User: How does a binder grip a site where strands bearing aromatic rings and threonines lie beside a helix rich in charged and amide side chains? It has to cover nonpolar surface without stranding polar groups away from water. The target is a periplasmic or secreted lipoprotein, possibly one domain of it.

Target sequence: MGRLSGFSYREVTKKLRRAGFEFYRSGKGDHEIWFNLATKHTTTIPHHKTIKEGTLRAILQQAQIPVEDFLNL

Starting minibinder: QNEYELFAIIILNMLNFAKIFIKVIKEHPEYDKDDLRESAKGTLDIVKDILKEAKNDEKYRKKILKGLGIDEKEFNKRIKNYEKKVKEIEKELQ

In silico complex, binder last:
């Protein structure tokens, strides 16, 4: 399924903020830690123009955000 | 919440995230494996940077010790364990 194809960094981070995540810090290689203080969940996001579907699926799995919820954020 | 209390939570969550990329690689052969490996490596590189900072910056380390309520002996033990887990995951990614 291509349901998670074609999302930009801007779209992904906008939806993550709506889910309660905030930028925490960055490291080498353009990867950023995002953290939800209320749930203590984290995820790591590459600061790339487009986030590939497999990477986005892993991001959502770590953030514990169901795909359907993410699409509706 | 005090970021120094969160140190262990963040490290363990990030190690778990790197393992999630390995799971996605196995479960989704249709995805770009090189992209997923790069993402896992990026996650592990951040863990390594945080561990290096904790080992090399005495002021930061002392705040972590206070936040976690542990002594330097326990801190060193935990750091070595985290480094071991990073190496295990890097090996699994190959």
């Amino acid at each position: 399924m291509g349901r998670l194809s074609g999302f930009s960094y801007r779209e992904v981070t906008k939806k993550l903020r709506r889910a309660g995540f905030e930028f925490y810090r960055s490291g080498k290689g353009d990867h950023e830690i995002w953290f939800n203080l209320a749930t203590k969940h984290t995820t790591t996001i590459p600061h790339h123009k487009t986030i590939k579907e497999g990477t986005l699926r892993a991001i959502l799995q770590q953030a514990q955000i169901p795909v359907e919820d993410f699409l509706n954020l | 919440q005090n970021e120094y209390e969160l140190f262990a939570i963040i490290i363990l969550n990030m190690l778990n995230f790197a393992k999630i990329f390995i799971k996605v690689i196995k479960e989704h052969p249709e995805y770009d494996k090189d992209d997923l490996r790069e993402s896992a490596k990026g996650t592990l590189d951040i863990v390594k940077d945080i561990l290096k900072e904790a080992k090399n910056d005495e002021k930061y380390r002392k705040k972590i010790l206070k936040g976690l309520g542990i002594d330097e002996k326990e801190f060193n033990k935990r750091i070595k364990n985290y480094e071991k887990k990073v190496k295990e995951i890097e090996k699994e990614l190959q």

Reply: The 94-residue binder meets this site with two helices and their connecting loop. Every structure and binding outcome discussed here is a computational prediction, not a measurement. Each mutant carries binder substitutions and is compared with the working design, the best so far.

User: What do N16R and T43A do together?

Reply: Binder Asn16, in the first helix, hydrogen-bonds to target Gln62, while binder Thr43, in the second, grazes target Thr44. The mutant is level by the score and is set aside. Arg16 only brushes the target's glutamines and Ala43 its His31, so neither seems to add much.

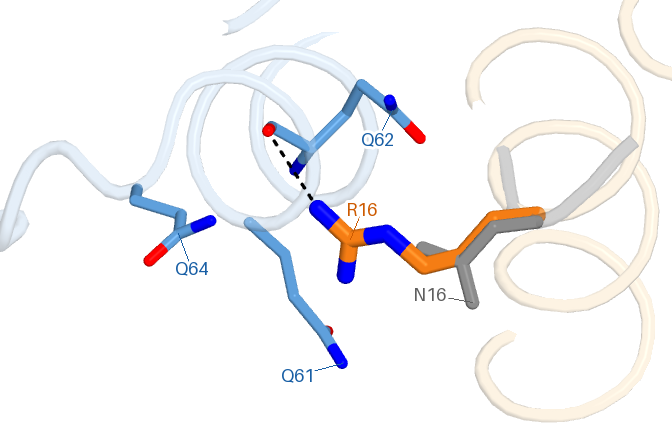
N16R near target Gln61, Gln62 and Gln64, with the old side chain gray, the new one orange and target residues blue. Each close-up shows one of several predicted models, with close polar atoms joined by dashes; the description keeps to bonds found in a majority of the models.

User: And F21D?

Reply: Phe21, in the binder's first helix, rests against target Thr55 and Ala58. By the score, this mutant is inferior. Asp21 hydrogen-bonds to target Gln62, but binder Asn16 and Ser39 lose their hydrogen bonds. A carboxylate probably cannot replace the ring's nonpolar packing.

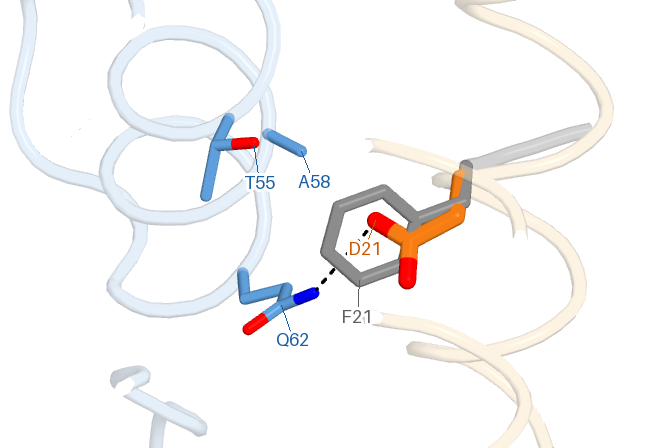
F21D with target Thr55, Ala58 and Gln62.

User: What about L6E?

Reply: Leu6, early in the first helix, touches target Phe35 and Lys40. The score hardly moves, so leucine stays. Glu6 still meets Phe35, perhaps because its methylene groups supply enough nonpolar surface.

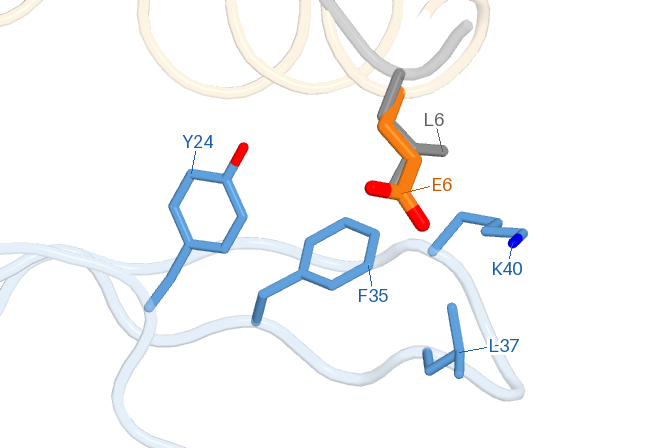
L6E among target Tyr24, Phe35, Leu37 and Lys40.

User: Suppose I10K accompanies N16R.

Reply: Binder Ile10 lies against target Tyr24, and Asn16 bonds to target Gln62. The pair is superior by the score and enters the working design. Lys10 spans target Tyr24 and Phe35, Arg16 keeps the Gln62 bond, and binder Thr43 settles against target Thr44. Lysine's long hydrocarbon stem may suit the aromatic rings, though neither substitution is isolated.

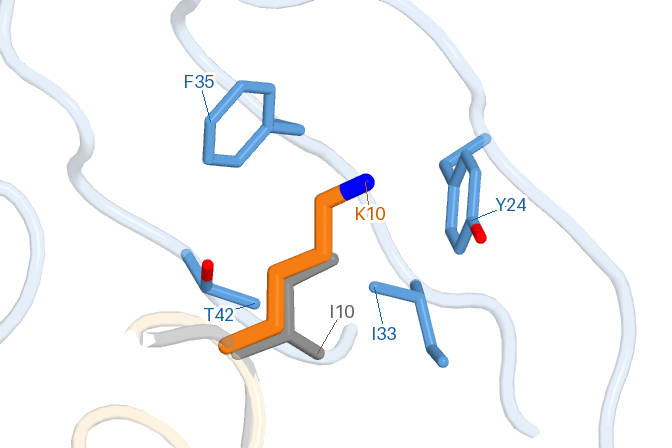
I10K with target Tyr24, Ile33, Phe35 and Thr42.

User: How does I20Q fare?

Reply: Binder Ile20 sits against Ala58, Gln61 and Gln62 of the target helix. The mutant proves inferior by the score. Gln20 hydrogen-bonds to Gln61 but leaves Ala58 and Gln62, and binder Arg16 loses its bond. The new interaction apparently fails to repay those losses.

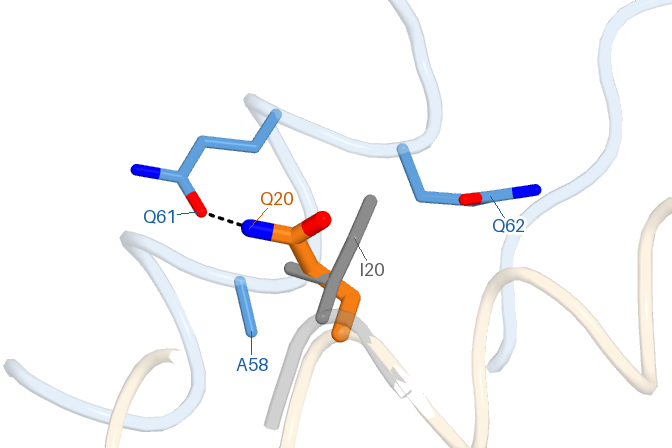
I20Q facing target Ala58, Gln61 and Gln62.

User: What happens with T43K?

Reply: Binder Thr43 contacts Thr44 on a target strand. Lysine is far inferior by the score. No reliable bound arrangement emerges, so contacts cannot explain it, but a long, charged side chain may not fit there.

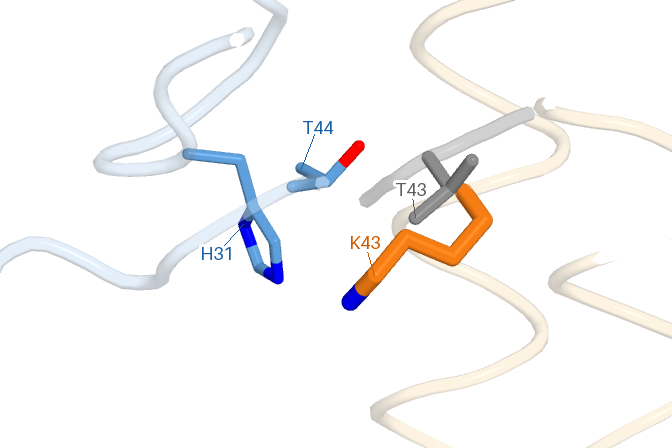
T43K near target His31 and Thr44.

User: And Y31L with S39T?

Reply: Tyr31, in the binder's loop, covers target Glu53, Gly54 and Arg57, hydrogen-bonding to the arginine. Binder Ser39 bonds to target Thr55. The result is comparable by the score, and neither is kept. Leu31 gives up Arg57, while Thr39 trades its bond for packing against target His31, Thr44 and Thr55. Gains and losses may cancel.

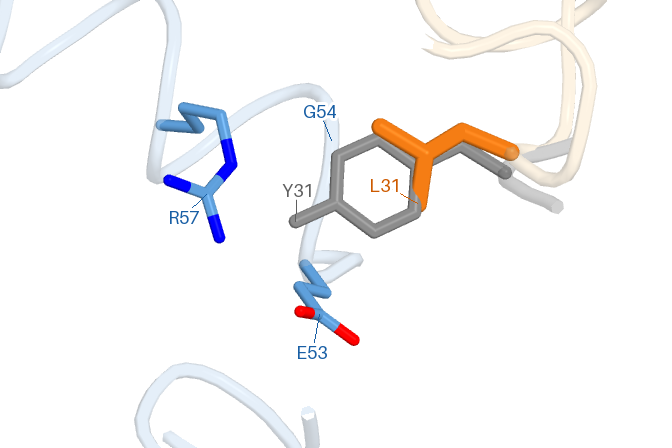
Y31L beside target Glu53, Gly54 and Arg57.

User: What of G42A and I46S, in the second helix?

Reply: Binder Gly42 scarcely reaches target His31, while Ile46 contacts target Gly27, His31, Ile33 and Thr44. This mutant is far superior by the score and becomes the working design. Ala42 rests on His31, Ser46 hydrogen-bonds to the backbone of target Lys28, and binder Asp45 also reaches that lysine. Alanine may steady the helix while the smaller serine lets it seat better.

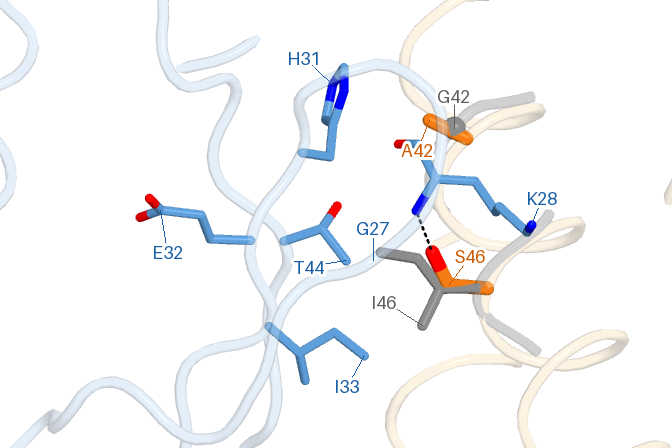
I46S and G42A with target Gly27, Lys28, His31, Glu32, Ile33 and Thr44.

User: What does S46V do?

Reply: It replaces the binder serine bonded to the target's Lys28 backbone. By the score, the mutant is far inferior. Val46 touches target Ile33 but has no hydroxyl to offer, and binder Asn13 and Met14 lose interactions with target Thr42. This suggests that position 46 prefers something small and polar.

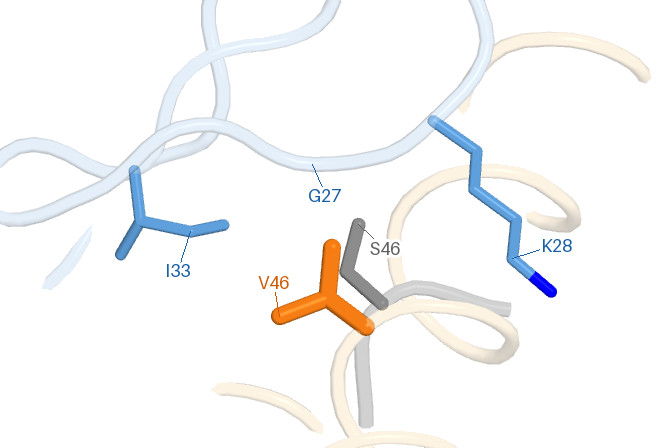
S46V near target Gly27, Lys28 and Ile33.

User: And I20T with S46L?

Reply: Binder Ile20 spans target Ala58, Gln61 and Gln62, and Ser46 has its backbone bond. The combination is far inferior by the score. Thr20 retains only Ala58, while Leu46 touches the same residues isoleucine once did. The resemblance to the valine result hints that nonpolar bulk at 46 hurts, although Thr20 may share the blame.

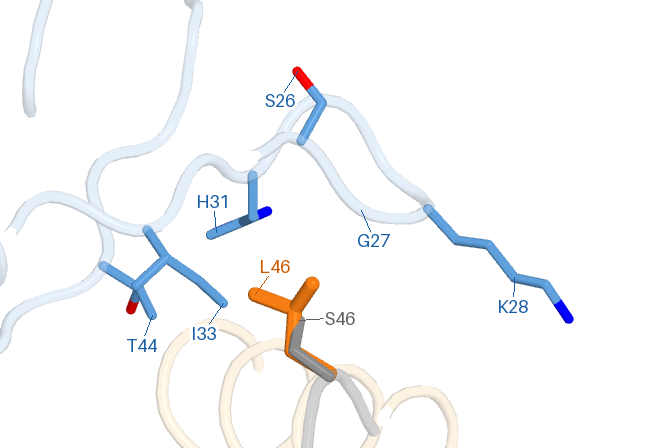
S46L among target Gly27, Lys28, His31, Ile33 and Thr44.

User: How about F17I with A42I?

Reply: Binder Phe17 bridges the target's strand residues Thr43 and Thr44 and helix residues Ala58, Ile59 and Gln62. Binder Ala42 touches target His31. The mutant comes out far inferior by the score. Ile17 no longer reaches Ala58 or Ile59, Ile42 extends to target Lys28, and binder Asn13 rearranges its bonds. Either substitution could disturb how the helices sit.

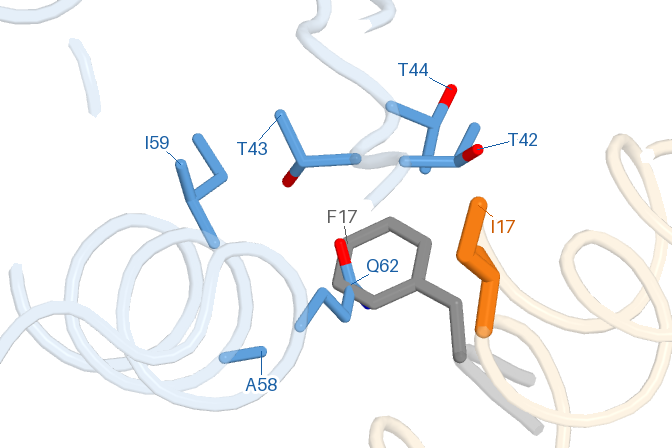
F17I with target Thr42, Thr43, Thr44, Ala58, Ile59 and Gln62.

User: What follows from F17Y and L36N?

Reply: Binder Phe17 makes that same bridge, and Leu36, in the second helix, lies on target Gly54. By the score, this pair is also far inferior. Tyr17 shifts to hydrogen-bond with target His41, and Asn36 only skims the target helix. The displaced ring or the lost leucine packing could be responsible.

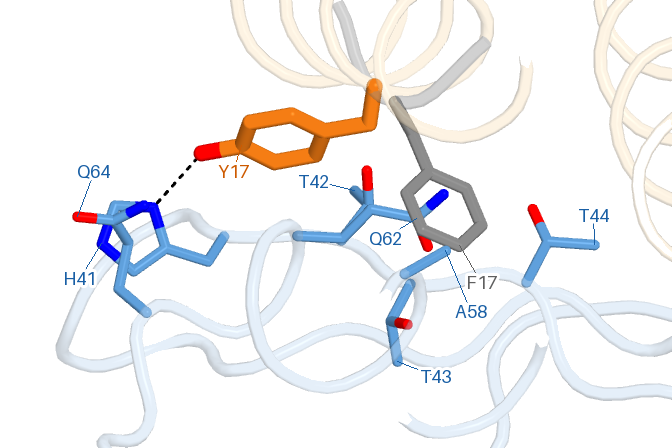
F17Y with target residues including His41, Thr42 and Gln62.

User: And F17D alone?

Reply: Again the starting point is the binder's ring between target strand and helix. Aspartate is superior by the score and joins the working design. Asp17 hydrogen-bonds to target Thr42 and, through its backbone, to Gln62, while binder Phe21 gains target Thr44 and Gln62. A short polar group may suit the threonine while Phe21 covers vacated surface. Phe21 gains the same contacts in the Tyr17 mutant, however, so they guarantee nothing.

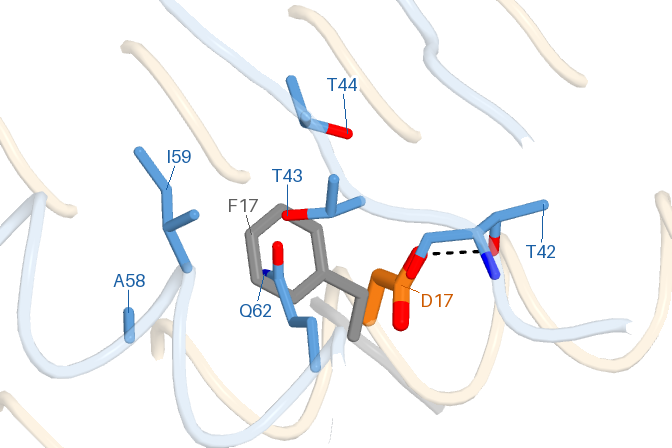
F17D with target Thr42, Thr43, Thr44, Ala58, Ile59 and Gln62.

User: What about F21M with E53P?

Reply: Binder Phe21 now contacts target Thr44, Ala58 and Gln62, and binder Glu53 forms a salt bridge with target Arg25. The score is essentially unchanged, and the working design stands. Met21 keeps Thr44, while Pro53 has no lasting contact. The salt bridge seems dispensable, and methionine may preserve enough nonpolar cover.

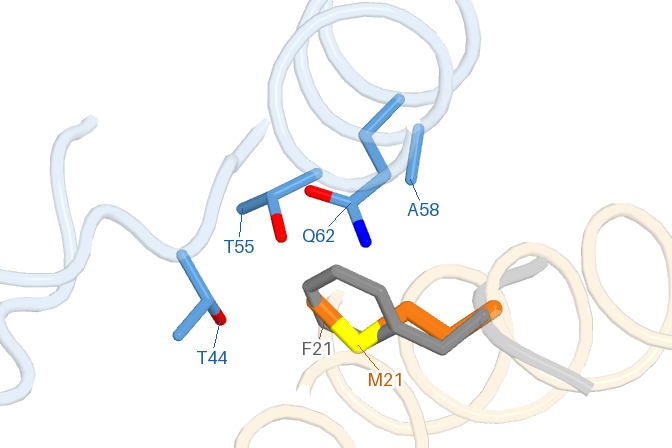
F21M near target Thr44, Thr55, Ala58 and Gln62.

User: Does Q1D matter?

Reply: Gln1, at the binder's tip, just brushes target Lys40. The mutant roughly ties by the score and is not adopted. Asp1 finds no stable partner, probably because it lies outside the interface.

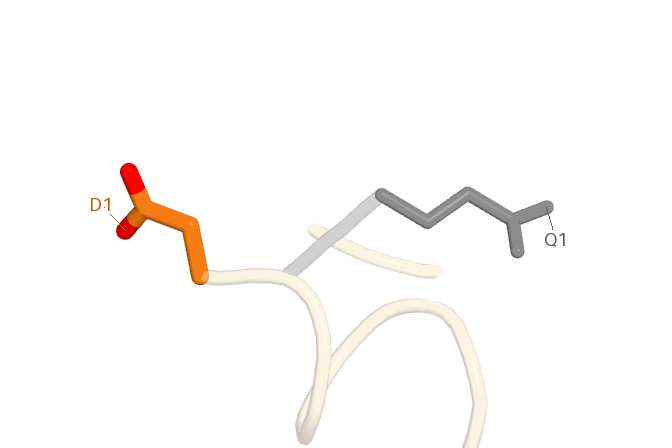
Q1D, with the old binder laid onto the new pose and no target residue close enough to draw.

User: And R16N with H28Y?

Reply: Binder Arg16 by now only grazes target Gln61, Gln62 and Gln64, while His28 in the binder's loop leans on target Arg57. The score shows no real difference, so neither carries forward. Tyr28 keeps the Arg57 contact and Asn16 makes no steady one, suggesting that Arg16 contributes little here.

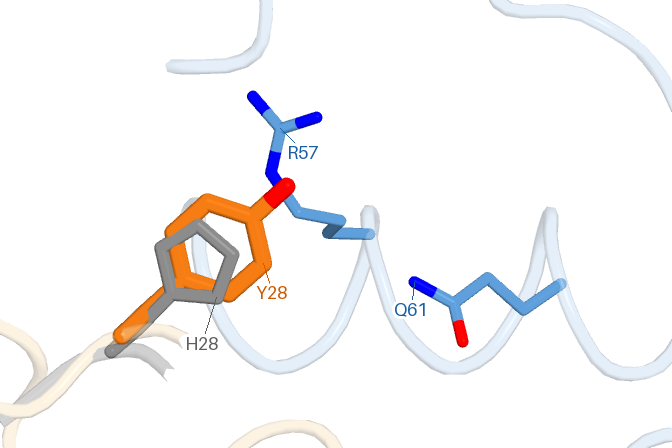
H28Y beside target Arg57 and Gln61.

User: What does E38T change?

Reply: Glu38, in the binder's second helix, touches target His31. The mutant is on a par by the score, and glutamate remains. Thr38 hardly reaches the histidine, so that contact appears minor.

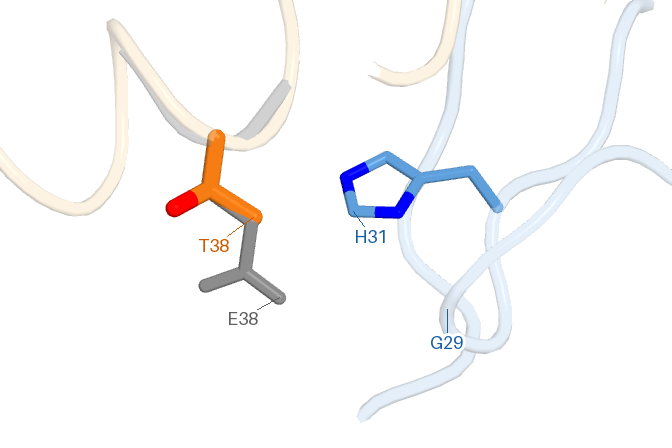
E38T near target Gly29 and His31.

User: How does I20N compare?

Reply: Binder Ile20 still lies against target Ala58, Gln61 and Gln62. Asparagine is about equal by the score and is not retained. It hydrogen-bonds to both glutamines, which may offset the lost packing better than Gln20 does, though the surrounding design also differs.

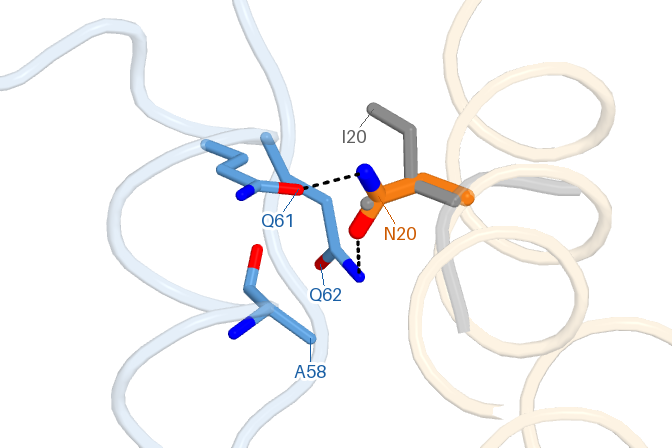
I20N facing target Ala58, Gln61 and Gln62.

User: And K10I with E38H?

Reply: Binder Lys10 touches target Tyr24 and Phe35, and Glu38 touches target His31. The score stays about the same, leaving the working design in place. Ile10 and His38 keep those partners, so a charge at 10 seems unnecessary. Binder Ser46 regains its bond to target Lys28, absent from the working design, without evident benefit.

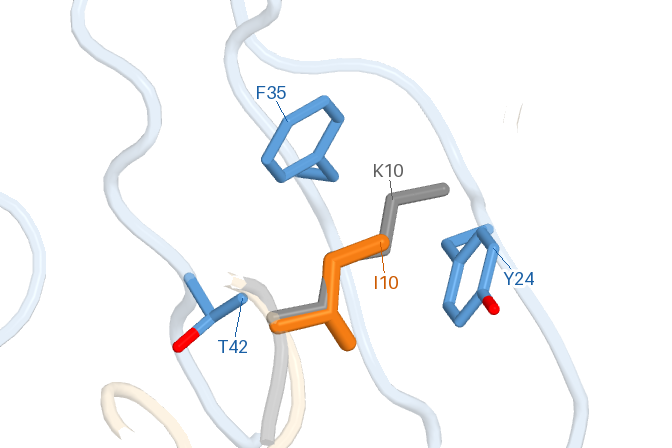
K10I with target Tyr24, Phe35 and Thr42.

User: Which design is best overall, and what does this target want?

Reply: The best carries I10K, N16R, F17D, G42A and I46S. It is far superior to the start by the score, with a confidently predicted interface.

Its sequence: QNEYELFAIKILNMLRDAKIFIKVIKEHPEYDKDDLRESAKATLDSVKDILKEAKNDEKYRKKILKGLGIDEKEFNKRIKNYEKKVKEIEKELQ

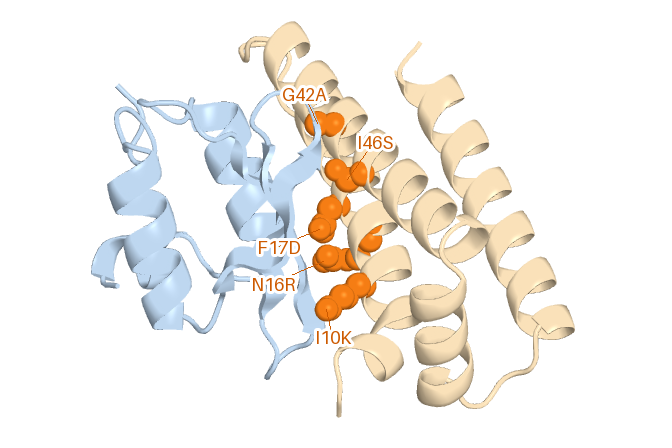
The final complex, with the target pale blue, the binder pale orange and side chains that differ from the start as orange spheres.

On the binder's first helix, the predictions favor aspartate at 17, which joins Asn13 in hydrogen-bonding to target Thr42, and a sizable nonpolar residue at 21. Positions 6 and 10 lay hydrocarbon against the target's aromatic rings and tolerate charged tips. Position 20 accepts isoleucine or asparagine against the target helix.

On the second helix they favor small side chains: alanine at 42 against target His31, threonine at 43 beside target Thr44, and especially serine at 46. That serine ends up against target Ile33 without its Lys28 bond, so its size and polarity may matter more than any particular bond. The binder's loop adds Tyr31 against target Arg57, seemingly replaceable, and a salt bridge from Asp32 to target Lys52.

Predicted binding suffers with binder Lys43, Val46, Asp21 or Gln20. The pairs I20T with S46L, F17I with A42I, and F17Y with L36N are also best avoided, although the blame within each is unresolved.